The target is a DUF7153 domain-containing protein from Arthropoda.

Target sequence: MCNGAGYEEVASIIKPSLDDPIPNRTGYIISAFRVFPGEDREKLEKNWLTWTGARQVYASLPRHLGLRRLTFHKKLFPDGGITYVLMCECSALVQHVTEALVFVDHLRARCCGYTALYRPVDVF

Starting minibinder sequence: GKKYTFEVSFKGKKYTITSNEDDLKAKYKPFKGVQKAIDKYVKAVKKAGKPTAKLDKAFEKAVDKYLEELPGEEQLKLFIEIEEIILKRLEQ

The predicted pose of the binder on its target:
Amino acid sequence: MCNGAGYEEVASIIKPSLDDPIPNRTGYIISAFRVFPGEDREKLEKNWLTWTGARQVYASLPRHLGLRRLTFHKKLFPDGGITYVLMCECSALVQHVTEALVFVDHLRARCCGYTALYRPVDVF
Amino acid sequence: GKKYTFEVSFKGKKYTITSNEDDLKAKYKPFKGVQKAIDKYVKAVKKAGKPTAKLDKAFEKAVDKYLEELPGEEQLKLFIEIEEIILKRLEQ
Repeated sequence: MCNGAGYEEVASIIKPSLDDPIPNRTGYIISAFRVFPGEDREKLEKNWLTWTGARQVYASLPRHLGLRRLTFHKKLFPDGGITYVLMCECSALVQHVTEALVFVDHLRARCCGYTALYRPVDVF
Repeated sequence: GKKYTFEVSFKGKKYTITSNEDDLKAKYKPFKGVQKAIDKYVKAVKKAGKPTAKLDKAFEKAVDKYLEELPGEEQLKLFIEIEEIILKRLEQ
């Protein structure tokens, strides 16, 4: 779960513009991973593409869903735990929700985190 | 070929990757092991008609040992180059 407050961006990949208009159908595939104290944070943050499912999103998300940006975030909690979040911005997700849910099921089977689809609350 | 510009960031530092068909091959640095993995994956995906979770996992296992030793920013750069090569070959 990503509440936005206190999350620090660790890494990002921004795909090139395709000269398409910016659609009002943007949605997000968001995966959250809770990590306990004692894990090697430097290694996890370096290798995020490997364990978050980001490679599968980049390589295999159907192109018509419009993957624009992958961002990887972290938040430290007072109990010493850390939550990592992978956020996948898709410009046409709302138009293809059923197909996106099928893809999320594949991610859930592959990754040990919690993955869900989100629509922006504030579409301006 | 068509030129692509990717923006990546890692721990506060930003990098721009500019690639086209010829540049992708020239930037392919961890050579024979990764090239072999790409060739095997593309062939198998074309035979299956689509990527599958099994093929993706086998590919990732084959290349992870080359990527995980790199600095984080170099992992991102090489990742993009590898994935763009695969995408181009699958379009052929």

Every structure and outcome here is a computed prediction, and none comes from an experiment.

## Lys11Glu

Suppose Lys11Glu is introduced into the binder: what happens to binding? Probably very little, so the starting design stays. Loop residue Lys11 forms salt bridges with target Glu42 and Glu45, whereas glutamate puts a like charge near Glu45. The backbone hydrogen bond to target Val10 survives and may matter more than the charge.

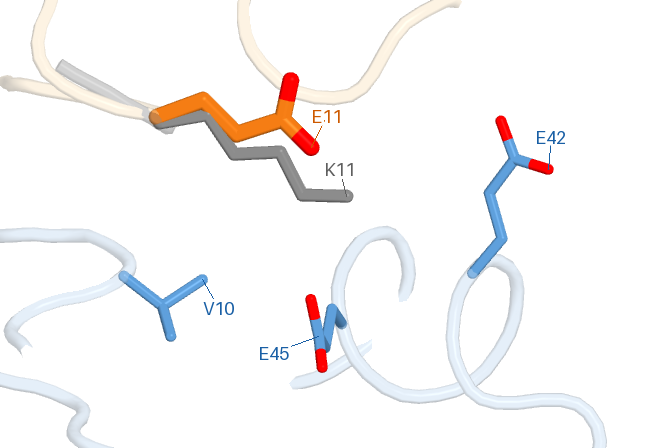
Lys11Glu beside target Val10, Glu42 and Glu45, with the old side chain gray, the new one orange and target residues blue. Only one of the repeated predictions is pictured each time, with dashes for its possible hydrogen bonds; the description keeps to bonds found in a majority of the models.

## Positions 9, 11, 56 and 83

What is the verdict on Ser9Gln, Lys11Met, Asp56Glu and Glu83Leu? Very unfavourable for predicted binding, and no reliable placement on the target emerges. The original side chains bond to target Glu9, Ser12, Glu42, Glu45, Arg55 and Ser60. Disturbing these polar contacts together may be too much, but no single substitution can be blamed.

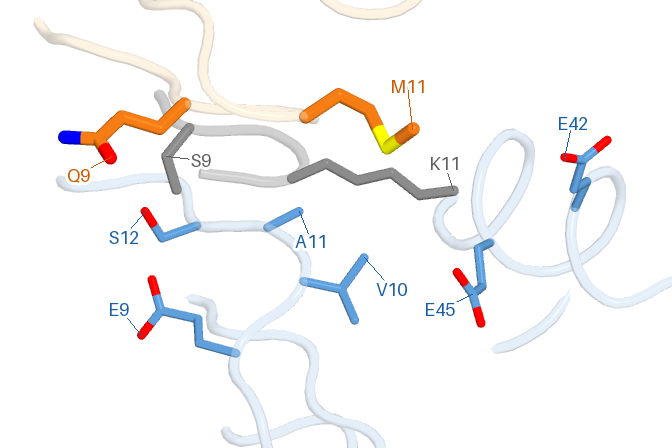
Ser9Gln and Lys11Met near target Glu9, Ser12, Glu42 and Glu45.

## Gln75Asn

How does Gln75Asn affect the thermodynamic favourability of binding? It is predicted to go down. From helix 4, Gln75 rests against target Lys46 and hydrogen-bonds to Asn47. Asparagine keeps the amide but is a carbon shorter and only grazes them, suggesting that reach matters.

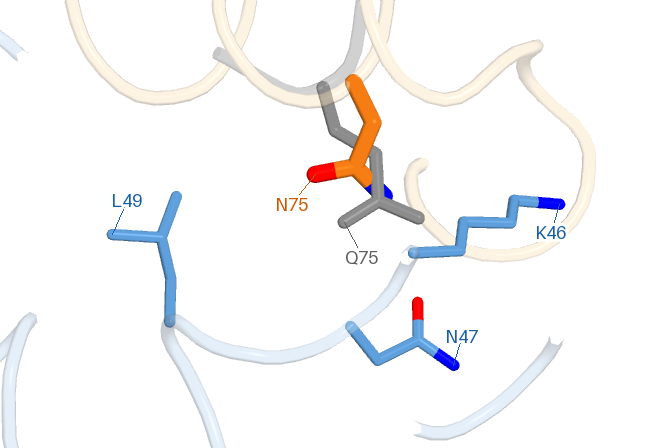
Gln75Asn beside target Lys46, Asn47 and Leu49.

## Ile86Met

Is Ile86Met beneficial, detrimental or neutral? Neutral in the prediction, and it is not kept. This helix 4 position trades a glancing contact with target Arg55 for one with Ala59, so neither side chain seems to contribute much.

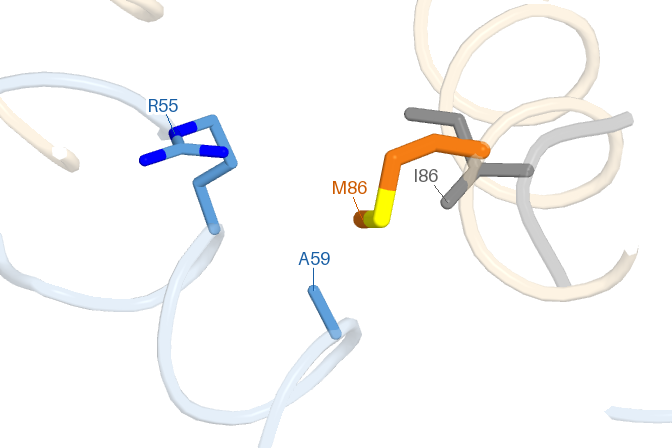
Ile86Met near target Arg55 and Ala59.

## Pro51Lys

How does Pro51Lys rank against the best design so far? Above it in predicted binding, and it is carried forward. The loop proline only brushes target Ser60, while lysine hydrogen-bonds to the backbone of target Ala59, a plausible source of the gain. Target Arg55 also changes partners, gaining binder Asp64 and losing its packing with Phe59 and its salt bridge with Glu83.

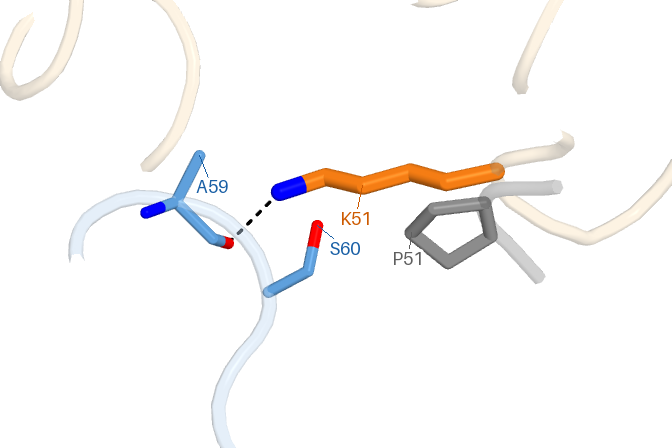
Pro51Lys beside target Ala59 and Ser60.

## Positions 60, 64, 71 and 91

What do Glu60Thr, Asp64Gly, Pro71Asp and Glu91Trp do to target engagement? They probably weaken it greatly. Binder Glu60, Asp64 and Glu91 give up salt bridges to target Arg110, Arg55 and Arg63 respectively, while position 71 stays marginal. Binder Glu83 regains its bridge to Arg55, apparently without compensating. Glycine may also loosen helix 3.

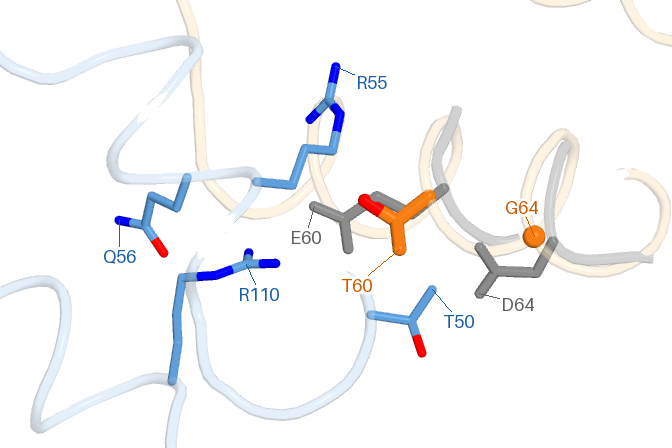
Glu60Thr and Asp64Gly near target Thr50, Arg55, Gln56 and Arg110.

## Positions 8, 53, 83 and 87

Suppose Val8Leu, Ala53Glu, Glu83Gln and Leu87Glu arrive together: how does binding respond? It likely improves, and all four are kept. Glu87 in helix 4 makes a new salt bridge with target Arg63, and Glu53 in helix 3 reaches target Arg110. Leu8 and Gln83 preserve packing with target Ile13 and Tyr58. Placing acids near arginines plausibly helps, though no substitution is tested alone.

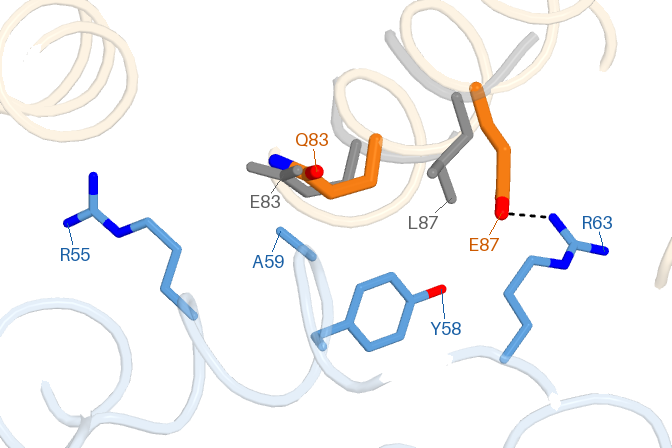
Glu83Gln and Leu87Glu near target Arg55, Tyr58, Ala59 and Arg63.

## Positions 8, 9, 51 and 91

What is the verdict on Leu8Val, Ser9Thr, Lys51Arg and Glu91Leu? Neutral: predicted binding is about the same, and none is adopted. Val8 still meets target Ile13, Thr9 still bonds to target Ser12, and Arg51 holds the backbone of target Ala59. These conservative exchanges may preserve enough, although position 9 loses target Glu9 and position 91 loses target Arg63.

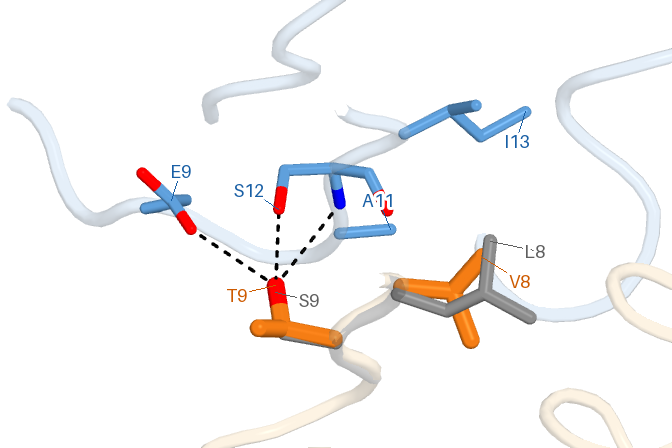
Ser9Thr and Leu8Val beside target Glu9, Ala11, Ser12 and Ile13.

## Lys57Glu

Does Lys57Glu make binding more or less favourable? Neither, by prediction, so lysine stays. Both side chains lie against target Arg110 from helix 3. An acid might seem the better partner, but no salt bridge forms, and binder Glu53 loses its contact with that arginine.

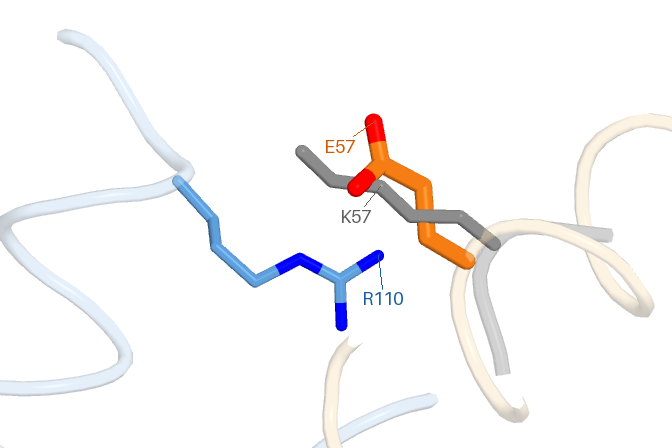
Lys57Glu beside target Arg110.

## Phe79Ser

Which word fits Phe79Ser: beneficial, detrimental or neutral? Detrimental, with a large predicted loss. The ring on helix 4 nestles among target Ile13, Leu49, Arg55 and Tyr58. Small, polar serine only skims Leu49 and Arg55, probably leaving a hydrophobic hollow unfilled. Some contacts along binder strand 1 disappear too.

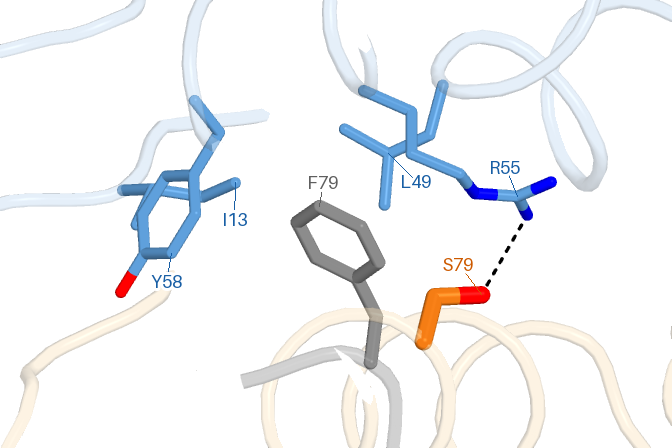
Phe79Ser among target Ile13, Leu49, Arg55 and Tyr58.

## Positions 9, 53, 69 and 70

Where does a variant with Ser9Leu, Glu53Gly, Glu69Lys and Leu70Tyr rank? Far below the best design so far, without a dependable modelled complex. Leucine cannot make serine's side-chain hydrogen bonds to target Glu9 and Ser12, glycine may destabilise helix 3, and Lys69 could repel target Lys46. Their separate effects are unknown.

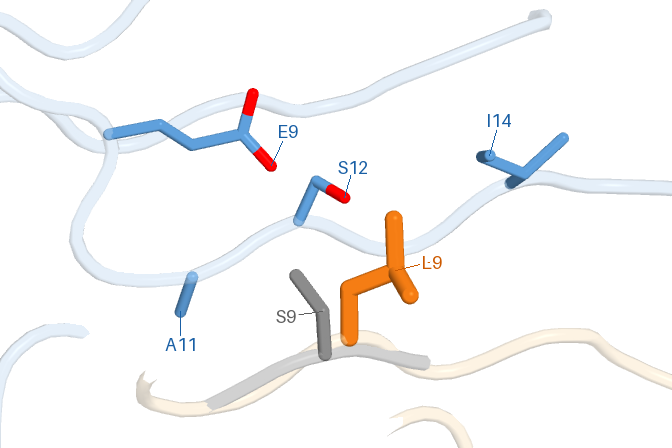
Ser9Leu near target Glu9, Ala11, Ser12 and Ile14.

## Glu68Asp

What does Glu68Asp mean for target engagement? Probably a weaker hold. In helix 3, Glu68 lies against target Asn47 and hydrogen-bonds to Thr50. Aspartate retains only the backbone bond to target Lys46, so this small, charged side chain may cover the neighbouring surface too poorly.

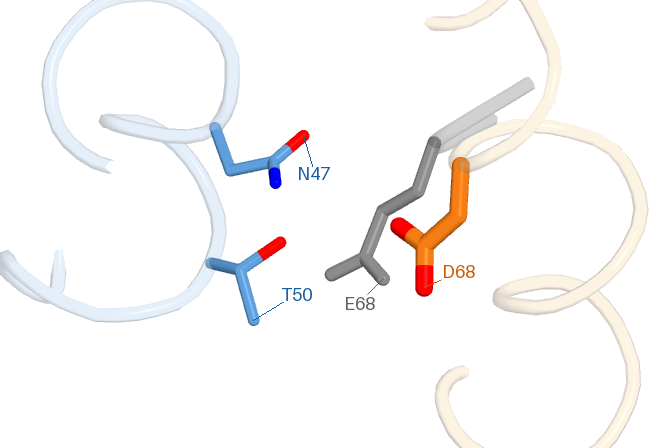
Glu68Asp beside target Asn47 and Thr50.

## Positions 8, 60, 68 and 87

If the binder takes Leu8Lys, Glu60Ile, Glu68Asp and Glu87Met, what happens to binding? It probably weakens sharply, and the binder's placement becomes uncertain. Glu68Asp is already unfavourable alone. The others put a charge where Leu8 meets hydrophobic target Ile13 and remove acids that pair with target Arg110 and Arg63, which may deepen the loss.

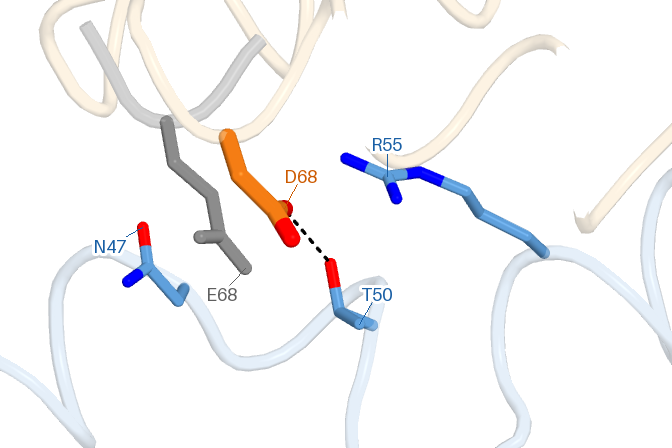
Glu68Asp near target Asn47, Thr50 and Arg55.

## Positions 9, 10, 75 and 80

How should we judge Ser9Tyr, Phe10His, Gln75Glu and Ile80Val? Unfavourable, with much weaker predicted binding. Tyr9 keeps only the backbone pairing with target Ser12, and His10 loses phenylalanine's packing against target Glu45 and Lys46. Glu75 trades its bond to target Asn47 for a salt bridge with Lys46, and Val80 keeps its partners, so suspicion falls mainly on strand 1.

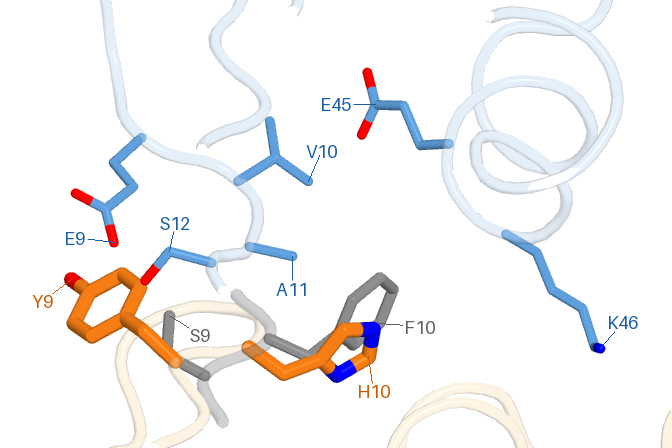
Ser9Tyr and Phe10His near target Glu9, Ser12, Glu45 and Lys46.

## Ile17Gly

How does the favourability of binding change with Ile17Gly? Hardly at all in the prediction, and isoleucine stays. Neither residue at this strand 2 position makes lasting contact with the target, which may explain the tolerance, although some contacts elsewhere lapse.

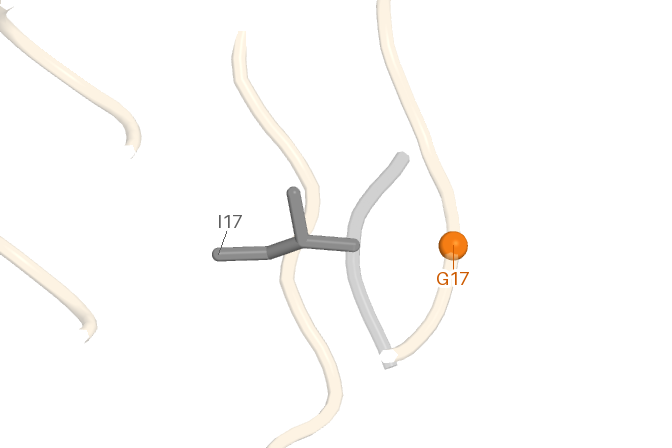
Ile17Gly, with no target residue close enough to draw.

## Gln83Ile

Is Gln83Ile helpful, harmful or neutral? Very harmful to predicted binding. Isoleucine keeps the helix 4 contact with target Tyr58 and adds Ala59, so local contacts do not explain the result. Elsewhere, binder Tyr4, Glu60 and Leu-free position 68 lose target Pro16, Gln56 and Asn47 respectively, perhaps because the branched side chain shifts the fit.

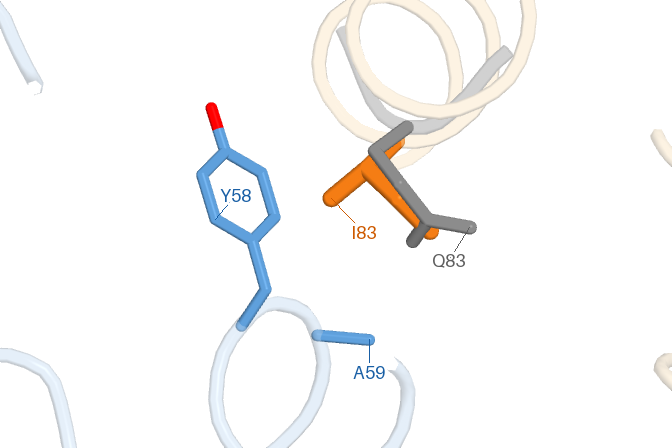
Gln83Ile beside target Tyr58 and Ala59.

## Glu53Arg

Does Glu53Arg rank above, below or level with the best design so far? Below it in predicted binding. Arginine still touches target Arg110, but now like charges sit close together, making repulsion a likely cause.

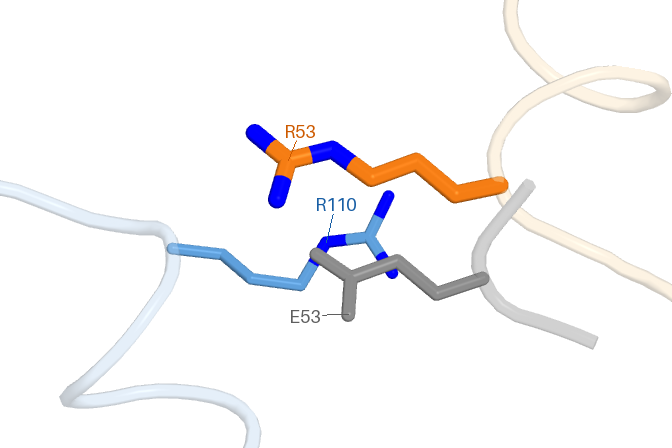
Glu53Arg beside target Arg110.

## Glu68Leu

What would you predict for target engagement after Glu68Leu? Probably stronger engagement, and the substitution is kept. Leucine retains the backbone bond to target Lys46 and the packing with Asn47, while giving up the hydrogen bond to Thr50. Since aspartate loses that packing and fares worse, covering Asn47 seems to count for more than bonding to Thr50.

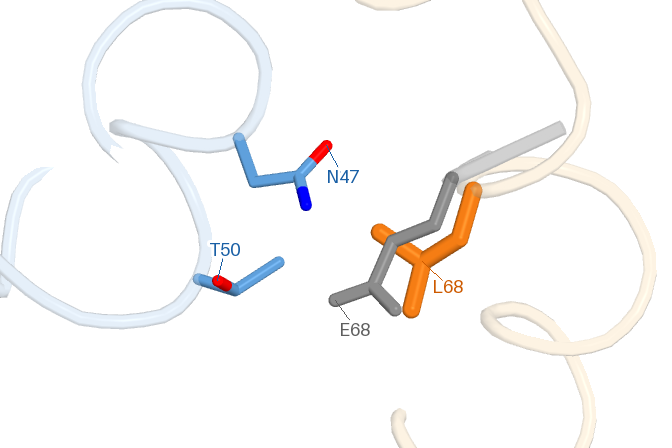
Glu68Leu beside target Asn47 and Thr50.

## Positions 7, 8, 60 and 76

Suppose Glu7Asp, Leu8Phe, Glu60Tyr and Leu76Phe are introduced: what becomes of binding? It probably weakens a great deal. Asp7 loses packing with target Ile14, and Tyr60 loses the bonds to target Gln56 and Arg110. Both new phenylalanines meet target Ile13, possibly crowding it, and position 76 leaves target Trp48. Any of these could contribute.

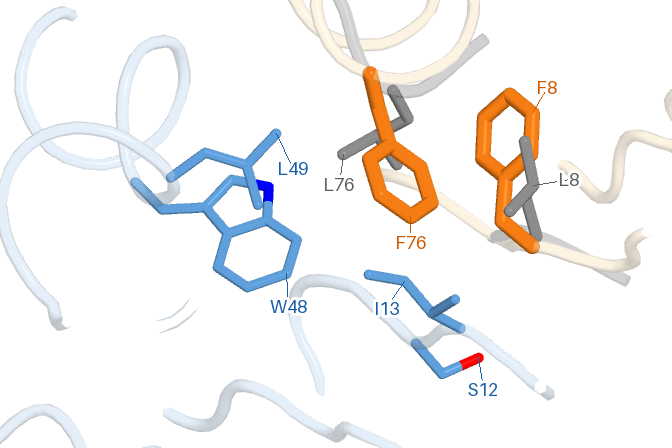
Leu76Phe and Leu8Phe near target Ser12, Ile13, Trp48 and Leu49.

## What the target wants

The best design overall carries Val8Leu, Pro51Lys, Ala53Glu, Glu68Leu, Glu83Gln and Leu87Glu. It is predicted to bind far better than the start, with a confidently modelled interface.

Final sequence: GKKYTFELSFKGKKYTITSNEDDLKAKYKPFKGVQKAIDKYVKAVKKAGKKTEKLDKAFEKAVDKYLLELPGEEQLKLFIEIQEIIEKRLEQ

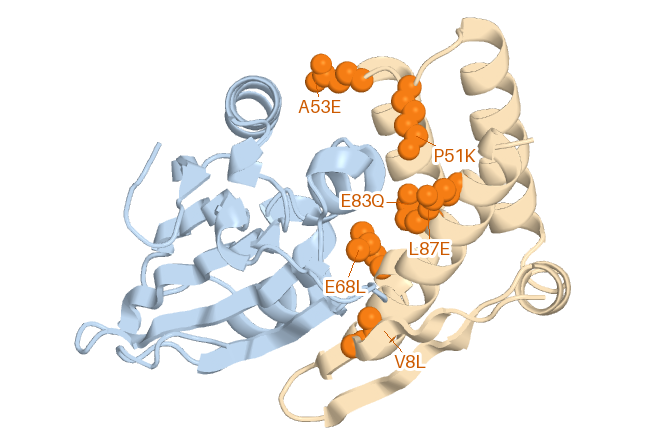
The final complex, with the target pale blue, the binder pale orange and side chains that differ from the start as orange spheres.

The predictions favour a binder whose positions 7, 9 and 11 pair through the backbone with target Ile14, Ser12 and Val10. That stretch does best with valine or leucine at 8, serine or threonine at 9 and phenylalanine at 10. In helix 4, the predictions favour aromatic Phe79, flanked by Leu76 and Ile80, over the patch formed by target Ile13, Trp48, Leu49 and Tyr58. Binder Gln75 and Leu68 supply a long amide and a nonpolar side chain for target Asn47, and Lys51 supplies a hydrogen-bond donor for the backbone of target Ala59. Acids at binder positions 60, 64 and 87 suit target Arg110, Arg55 and Arg63, though that evidence comes from combined substitutions.

The predictions argue against serine at binder position 79, asparagine at 75, aspartate at 68, isoleucine at 83 and arginine at 53. Less certainly, they also discourage enlarging position 9 or removing the acid at 60.